# Substitutions in a nanobody against an anti-sigma-factor

The starting design is a 113-residue nanobody modelled against a mostly helical patch of an anti-sigma-factor from Betaproteobacteria. The target sequence may represent one domain of that protein.

Target sequence: MTEREGVKMVMQGNLDMDTVPVLYATGLKHLAGADLHVDFSRVEAVDSAAVSMLLGWARTAQRGQRELRVAGLPDDLLSLARLYGVDELLPRQSE

Starting nanobody: DVQLQASGGGSVQAGGSLRLSCVASQNVSRFIVVGWYRQVPGSQRERVALIIDGRPYYAGSVEGRFTISRDNAKNSIYLQMNNLKPEDSAVYYCRAVRSTEYWGQGTQVTVSS

This is the structural model for those sequences.
């Protein structure tokens, strides 16, 4: 029986075109080697870049058979995902 | 002020192909999301395919058979539908999203066994 270790990322501030590219790449590097847990509870604002980042991470995690967990998704992000029609594609999280 | 005109539907036998087209009245590259939905009478509209940030996403029931594309020069969104099944019969609607959503009028696809 092997217990898998994960990496934690804490997001904060604005998730937009200026901040997302580095964060996205960082999450991809983590997913190449480990499961990833991302805490969004300190995020202040989001736009379409944040939604795209989550979708890209979820796709990578699925293809690499990694677990991606998210917590504290802001209502604004959920609303954008709903408007874009991709809310069912977002990572699931435990309550 | 944004209009989407869908076309390309028709009747086809199972195993056949159709290509749906959706022409936008404005530059299609300005939309964050473009996509295709379908609806059978009495059911909710369901997502078939979309492009967000240049990446396509497909419903599981159509993956490998359908291909969504965007041609910015022609202000058009396409859905290539191969290996059609009777379960694919529906009215197909194109959708585009910027700050709000816009829908085409629909085009009927009928697949007979």
């Amino acid at each position: 029986m092997t217990e898998r270790e994960g990496v934690k990322m804490v997001m904060q501030g604005n998730l937009d075109m200026d901040t997302v590219p580095v964060l996205y790449a960082t999450g991809l590097k983590h997913l190449a080697g480990a499961d990833l847990h991302v805490d969004f509870s300190r995020v202040e604002a989001v736009d379409s870049a944040a939604v795209s980042m989550l979708l890209g991470w979820a796709r990578t995690a699925q293809r690499g058979q990694r677990e991606l967990r998210v917590a504290g998704l802001p209502d604004d992000l959920l609303s954008l995902a709903r408007l874009y029609g991709v809310d069912e594609l977002l990572p699931r999280q435990s309550e | 002020d944004v209009q989407l005109q869908a076309s390309g539907g028709g009747s086809v036998q199972a195993g056949g192909s159709l290509r749906l087209s959706c022409v936008a009245s404005q530059n299609v590259s300005r939309f964050i999301v473009v996509g295709w939905y379908r609806q059978v009478p009495g059911s909710q509209r369901e997502r078939v395919a979309l492009i967000i940030d240049g990446r396509p996403y497909y419903a599981g029931s159509v993956e490998g058979r359908f291909t969504i594309s965007r041609d910015n020069a022609k202000n058009s969104i396409y859905l290539q539908m191969n290996n059609l099944k009777p379960e694919d019969s529906a009215v197909y609607y194109c959708r585009a999203v910027r700050s709000t959503e816009y829908w085409g009028q629909g085009t009927q696809v009928t697949v007979s066994s």

Residues are numbered sequentially along each chain, with no antibody numbering scheme. Every structure here is a prediction, and every verdict on binding is computed from those structures, not measured.

All three of the nanobody's binding loops take part. In CDR1, Ile32 and Val33 rest against target Tyr84. CDR2 spreads over target Ser52, Leu55, Tyr84 and Val86, and makes hydrogen bonds to target Tyr24 and Arg59. CDR3 meets target Leu83 and Tyr84 through Arg95 and Val97, while framework Arg47 lies against target Leu89.

Each mutant is made from the running best, initially the starting design, and compared with it. All substitutions are in the nanobody.

1. The first mutant pairs p.Ser99Thr with p.Glu101Phe in CDR3. Ser99 only grazes target Leu83, and Glu101 has no steady partner on the target. Predicted affinity for this mutant drops sharply. The model cannot settle on a placement for the nanobody, so there are no new contacts to read. The added branch at 99 or the ring at 101 might disturb the loop, but their effects cannot be separated.

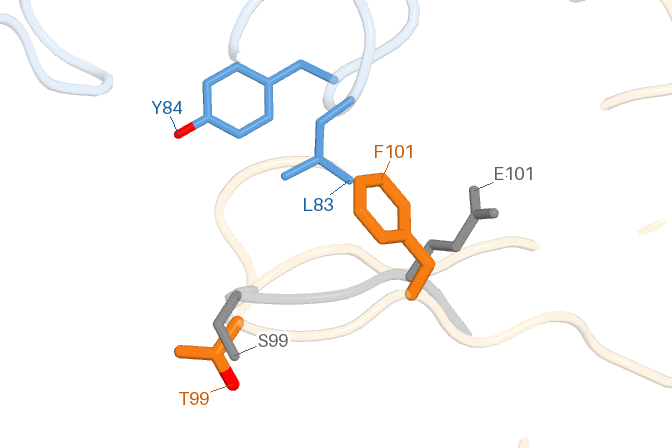
p.Ser99Thr and p.Glu101Phe laid onto the earlier pose near target Leu83 and Tyr84, with old side chains gray, new ones orange and target residues blue. Dashes in these pictures mark polar contacts in a single prediction; the description keeps to bonds found in a majority of the models.

2. Also in CDR3, p.Arg95Met comes with p.Ser99Phe. Arg95 hydrogen-bonds to the backbone of target Leu83 and Tyr84, while Ser99 brushes Leu83. This mutant is predicted to be a far worse binder than the running best, and no reliable complex emerges. Methionine's side chain cannot donate the hydrogen bonds that arginine's does, which is a plausible cost, though the bulky Phe99 may share the blame.

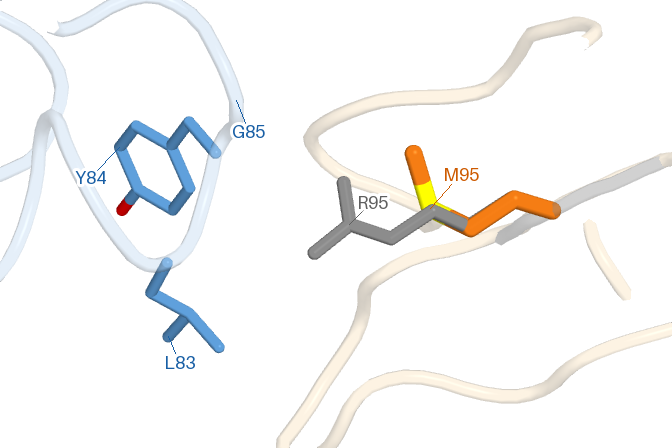
p.Arg95Met laid onto the earlier pose, with target Leu83, Tyr84 and Gly85.

3. In CDR2, p.Arg55Val replaces an arginine that hydrogen-bonds to target Tyr24. Predicted engagement of the target wanes. Val55 makes only glancing contact with target Arg59, and a new hydrogen bond from nanobody Tyr57 to Arg59 does not make up the difference. Valine probably lacks both the reach and the polar tip needed to meet Tyr24.

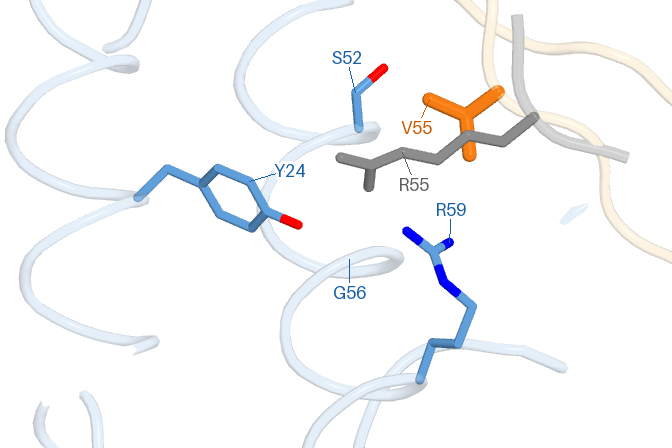
p.Arg55Val with target Tyr24, Ser52, Gly56 and Arg59.

4. The substitution p.Ile32Leu changes a CDR1 residue that sits against target Ser48 and Tyr84. Carrying it, the nanobody is expected to bind far worse than the running best. Its position on the target becomes uncertain, leaving no contacts to explain the loss. Leucine has the same atoms as isoleucine but branches one carbon farther from the backbone, so this spot may be sensitive to shape.

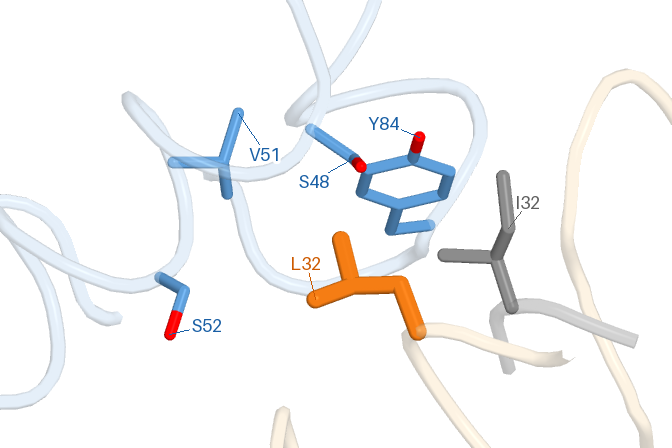
p.Ile32Leu with target Ser48, Val51, Ser52 and Tyr84.

5. With p.Asp53Phe, an aromatic ring replaces the CDR2 aspartate that lies against target Ser52. Set against the running best, the mutant is at a large predicted disadvantage. The model again finds no convincing way to dock it. A small polar residue is a natural neighbour for a serine, and a large nonpolar ring may simply not fit there.

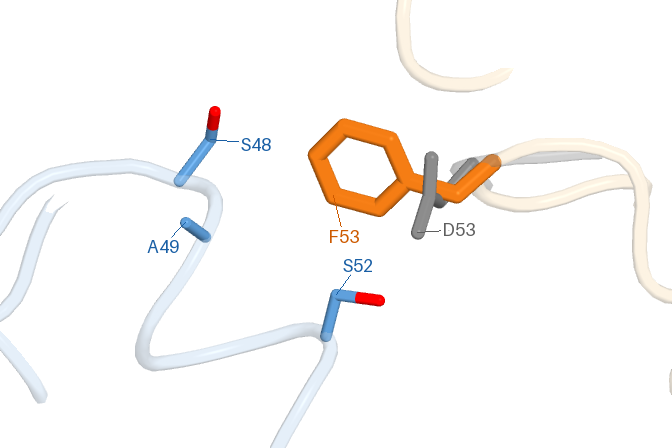
p.Asp53Phe with target Ser48, Ala49 and Ser52.

6. This mutant combines p.Ser99Asn and p.Glu101Pro. Ser99 is in faint contact with target Leu83, and Glu101 has no lasting target contact. The pair seems to enhance predicted affinity, and the mutant becomes the running best. Asn99 still only skims Leu83, but Pro101 now nestles against it. Proline offers the leucine a compact nonpolar surface and may also stiffen CDR3. That is an appealing explanation, although the two substitutions share the credit.

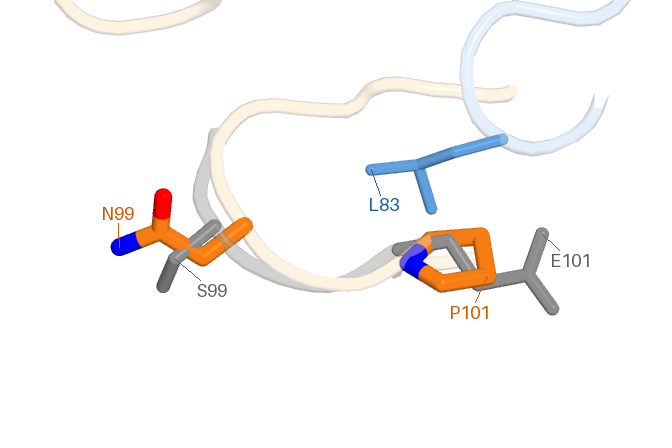
p.Ser99Asn and p.Glu101Pro with target Leu83.

7. With Asn99 and Pro101 carried forward, p.Ile52Val trims one carbon from a CDR2 side chain that presses against target Leu55 and Tyr84. Predicted affinity falls steeply. Val52 keeps Leu55 but loses Tyr84, and nanobody Leu50 comes away from target Val86. A new salt bridge between nanobody Arg47 and target Glu88 does not compensate. Valine appears too short to span this hydrophobic patch.

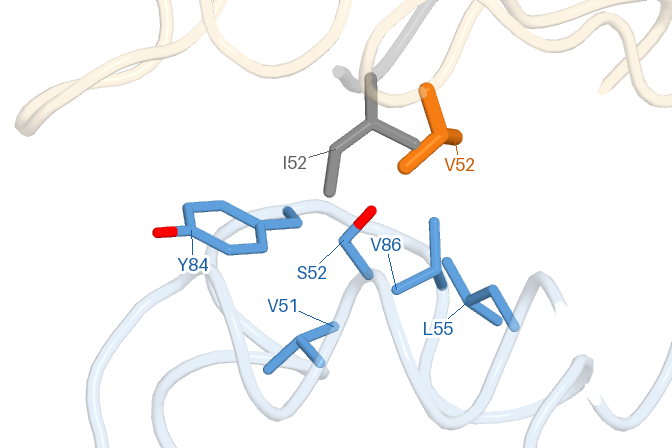
p.Ile52Val with target Val51, Ser52, Leu55, Tyr84 and Val86.

8. Next come p.Arg55Leu and p.Pro101Gln. In the running best, Arg55 hydrogen-bonds to target Tyr24 and to the backbone of target Ser52, while Pro101 rests on target Leu83. The model rates this mutant a much poorer binder. Leu55 barely reaches target Ser52, and Gln101 finds no steady partner. Nanobody Ile52 also trades target Leu55 and Tyr84 for Val86, which nanobody Leu50 no longer contacts. Losing interactions in both loops probably unsettles the packing between them.

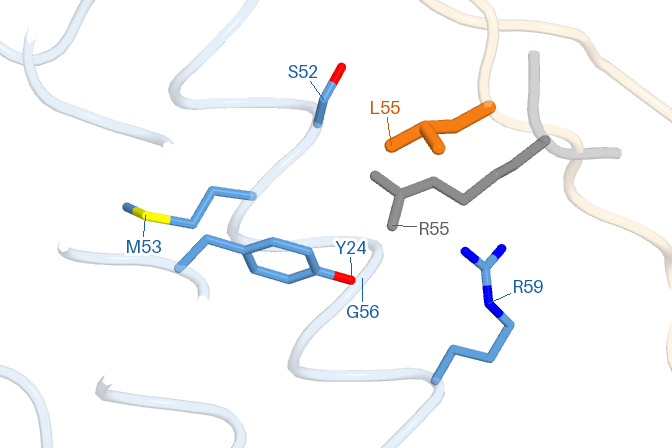
p.Arg55Leu with target Tyr24, Ser52, Met53, Gly56 and Arg59.

9. The same positions now receive p.Arg55Thr and p.Pro101Tyr, replacing the arginine bonded to target Tyr24 and Ser52 and the proline beside target Leu83. Computed engagement of the target weakens greatly, and no dependable pose is found. Threonine can form hydrogen bonds but is likely too short to stand in for arginine. Tyrosine is also much bulkier than proline, so either substitution could be responsible.

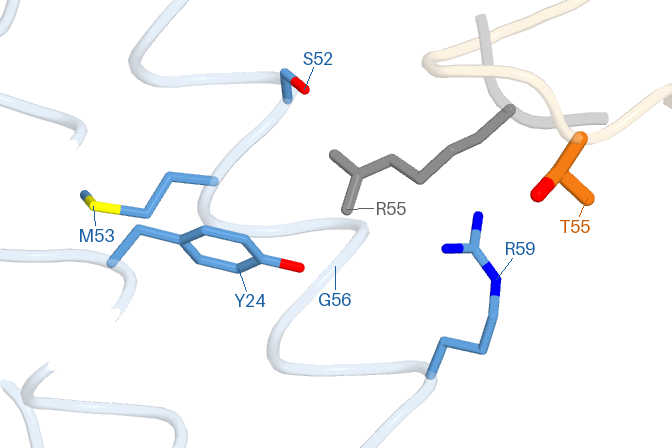
p.Arg55Thr with target Tyr24, Ser52, Met53, Gly56 and Arg59.

10. Here p.Arg55Ser joins p.Val97Asp. Arg55 bonds to target Tyr24 and Ser52, and Val97, in CDR3, lies against target Leu83 and Tyr84. With both substitutions, the nanobody is predicted to bind far worse than the running best. Ser55 only brushes target Arg59, while Asp97 stays against Tyr84 and hydrogen-bonds to it but loses Leu83.

The whole nanobody also shifts. Its Ile32 leaves target Tyr84 for Met17 and Ala49, its Tyr37 bonds to the Leu83 backbone, and its Arg47 and Leu50 release target Leu89 and Val86. A charge beside a hydrophobic patch may be costly, though the loss of Arg55 clouds that reading.

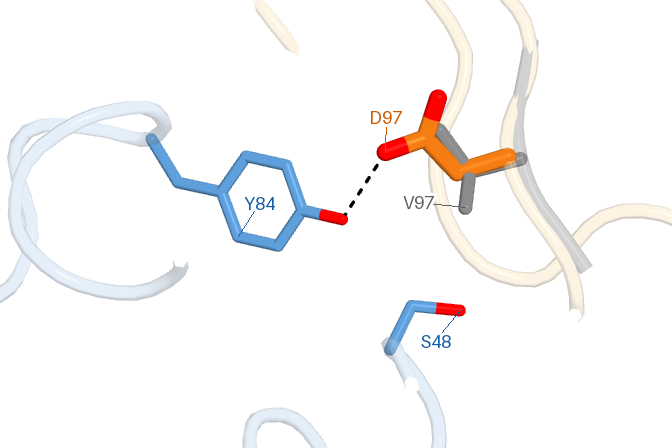
p.Val97Asp with target Ser48 and Tyr84, the old nanobody laid onto the new pose.

11. On its own, p.Arg95Thr replaces the arginine that hydrogen-bonds to the backbone of target Leu83 and Tyr84. In predicted binding, the advantage goes to the running best by a wide margin. Thr95 makes no steady target contact, and the nanobody slides much as it does in mutant 10, giving up the same contacts with target Tyr84, Val86 and Leu89. This suggests that Arg95 helps fix the pose. Backbone carbonyls near the end of a helix, where these residues sit, are good partners for a long, positively charged side chain.

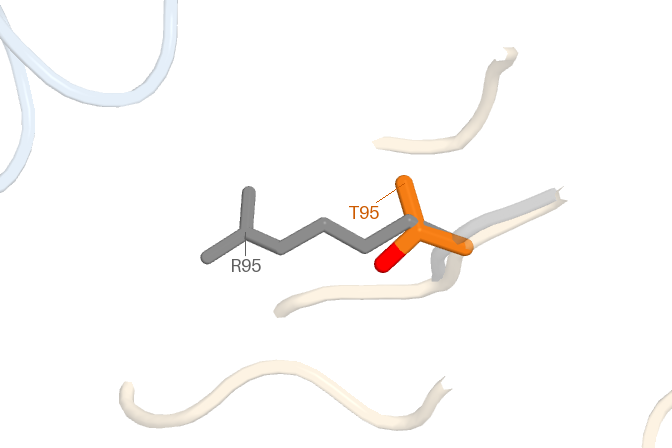
p.Arg95Thr with the old nanobody laid onto the new pose and no target residue close enough to be drawn.

12. The substitution p.Ile52Leu moves the branch point of the side chain that rests against target Leu55 and Tyr84. It appears to raise predicted affinity, making this mutant the running best. Leu52 touches target Val51, Ser52, Leu55 and Tyr84, all lightly, and nanobody Arg95 loses its bond to the Tyr84 backbone while keeping the one to Leu83. These contacts do not readily explain the gain. Leucine may preserve the reach that valine lacks while fitting more comfortably than isoleucine.

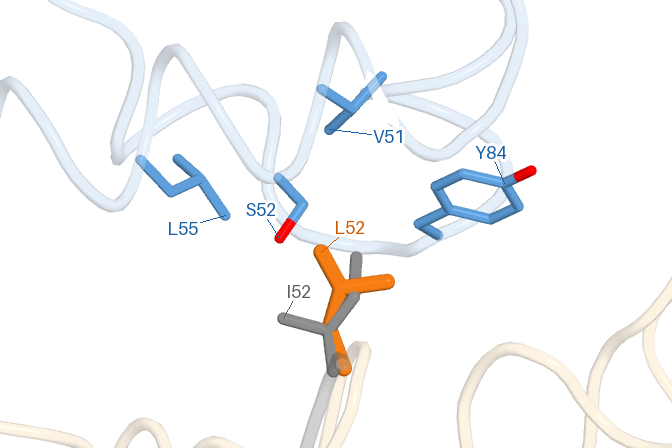
p.Ile52Leu with target Val51, Ser52, Leu55 and Tyr84.

13. With Leu52 now also in place, p.Arg95Asn replaces the arginine bonded to the backbone of target Leu83. Predicted affinity goes down a long way, and the model offers no trustworthy arrangement of the two proteins. Asparagine can donate hydrogen bonds, but it is neutral and probably too short to do arginine's job.

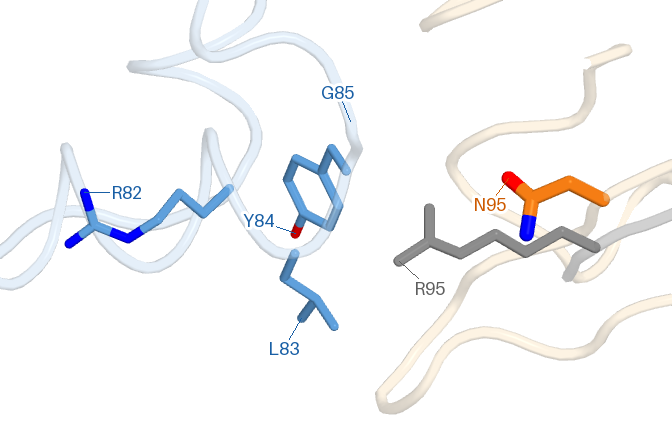
p.Arg95Asn with target Arg82, Leu83, Tyr84 and Gly85.

14. Another substitution at this position, p.Arg95Tyr, puts a phenol ring in place of the arginine that reaches the target's Leu83 backbone. The mutant is modelled as a much worse binder than the running best. Yet Tyr95 makes a hydrogen bond to that same backbone, and nanobody Leu52 settles more firmly against target Tyr84. The contacts alone do not account for the loss, which hints that arginine's charge or flexible shape matters as well as its hydrogen bond.

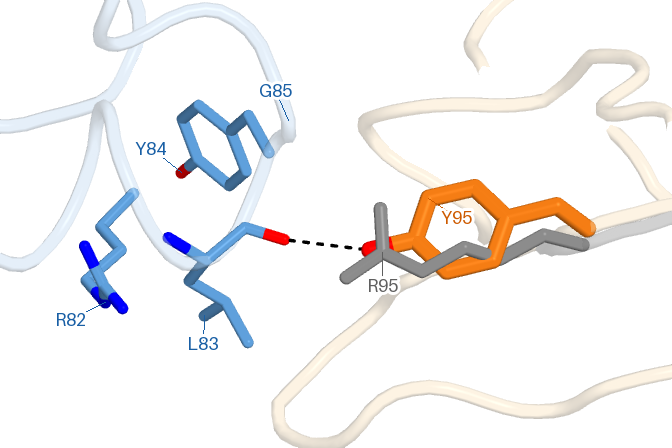
p.Arg95Tyr with target Arg82, Leu83, Tyr84 and Gly85.

15. With p.Arg95Gln, a flexible, neutral amide replaces the arginine bonded to target Leu83. Predicted engagement fades markedly. Gln95 has no steady hold on the target, and CDR2 loosens too: Asp53 loses target Ser52, Arg55 loses target Tyr24, and Tyr57 loses its packing against target Arg59. Arginine's combination of length and charge seems to steady contacts well beyond its own.

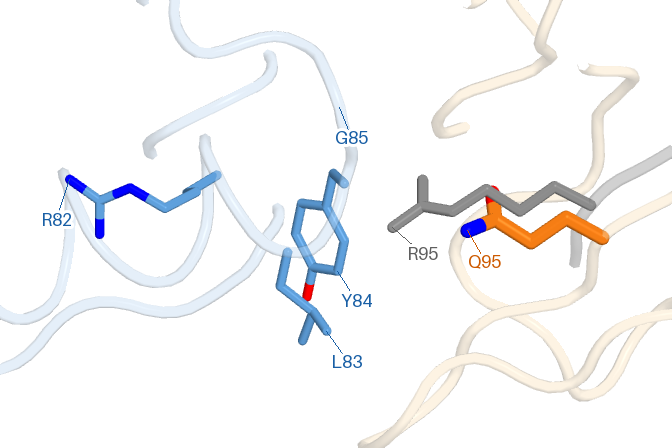
p.Arg95Gln with target Arg82, Leu83, Tyr84 and Gly85.

16. This mutant pairs p.Leu52Phe with p.Pro101Glu. Leu52 lightly touches target Val51, Ser52, Leu55 and Tyr84, and Pro101 sits against target Leu83. The nanobody is predicted to bind about as well as the running best, which stays in place. Phe52 makes firmer contact with the same residues, while Glu101 only grazes Leu83.

The rest of CDR2 rearranges. Leu50 gains target Gly85, Arg55 trades its bond to target Tyr24 for packing against target Arg59, Pro56 loses its backbone bond to Arg59, and Tyr57 switches from packing to hydrogen bonding with Arg59. Better filling at 52 may offset the losses, but neither substitution is tested alone.

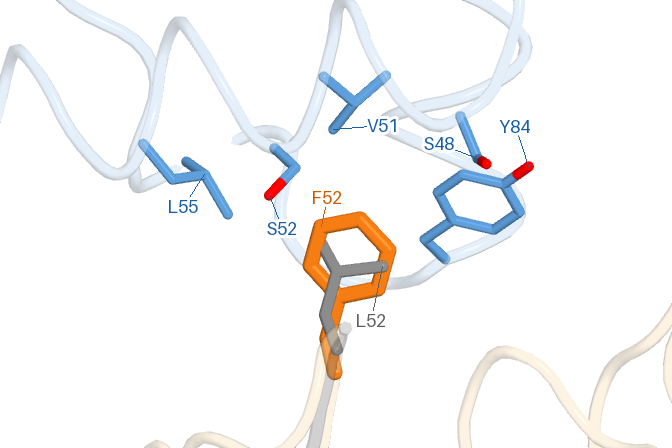
p.Leu52Phe with target Ser48, Val51, Ser52, Leu55 and Tyr84.

17. The substitution p.Tyr57Gln removes a CDR2 ring that lies across target Leu55, Arg59 and Leu89. The predicted comparison favors the running best. Gln57 hydrogen-bonds to Arg59 but gives up the ring's packing. Nanobody Leu52 draws closer to target Tyr84, Asp53 leaves target Ser52 to bond with Ser48, and Ile32 loses Ser48. An amide seems a poor replacement for a broad ring over leucines and the nonpolar stem of an arginine.

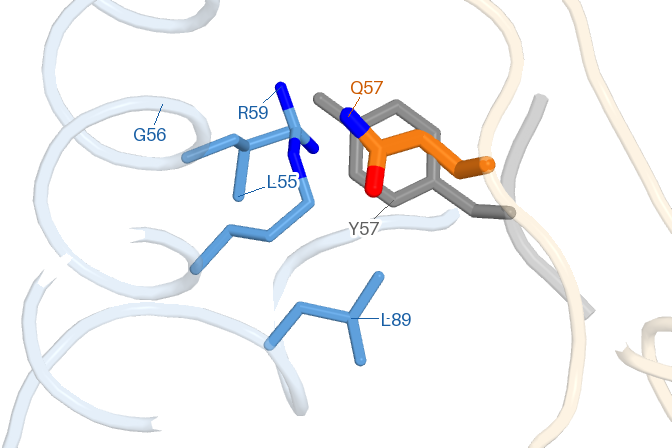
p.Tyr57Gln with target Leu55, Gly56, Arg59 and Leu89.

The best design overall is mutant 12, which carries p.Ile52Leu, p.Ser99Asn and p.Glu101Pro. It is predicted to bind far better than the starting design, and its interface is modelled with confidence.

Final nanobody: DVQLQASGGGSVQAGGSLRLSCVASQNVSRFIVVGWYRQVPGSQRERVALILDGRPYYAGSVEGRFTISRDNAKNSIYLQMNNLKPEDSAVYYCRAVRNTPYWGQGTQVTVSS

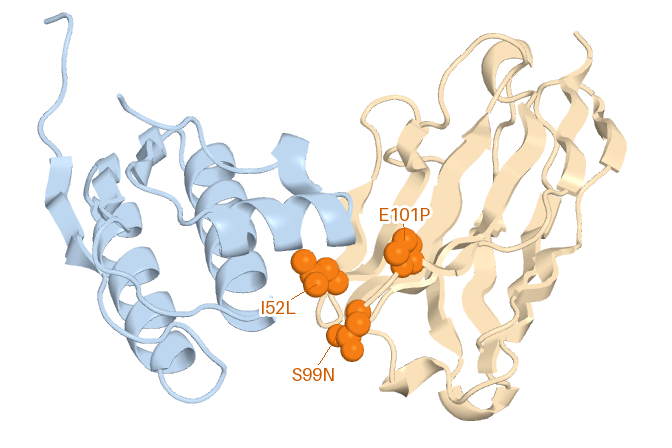
The final complex, with the target pale blue, the nanobody pale orange and the side chains that differ from the start as orange spheres.

On this target, the predictions favor a binder that covers the hydrophobic surface of Leu55, Leu83, Tyr84, Val86 and Leu89 and adds long polar side chains around it. Nanobody Ile32, Val33 and Val97 gather around target Tyr84, while Leu50 meets target Val86 and Arg47 meets target Leu89. Position 52 does best with a hydrophobic side chain larger than valine: leucine is preferred to isoleucine, and phenylalanine is tolerated in the one pairing tried. Tyrosine suits position 57, and Pro101, introduced together with Asn99, adds contact with target Leu83.

Among the polar positions, the clearest preference is for Arg95, directed at the target's Leu83 backbone. Even a replacement that keeps that hydrogen bond fares badly in the models. Arg55 is favored for reaching target Tyr24, and the small Asp53 for lying against and hydrogen-bonding to target Ser52.

The predictions argue against replacing either of those arginines, shortening position 52, putting a large ring at 53, exchanging the ring at 57 for an amide, or even swapping Ile32 for leucine. Aspartate at 97 and aromatic rings at 99 or 101 also look unpromising, though each appears only alongside another substitution.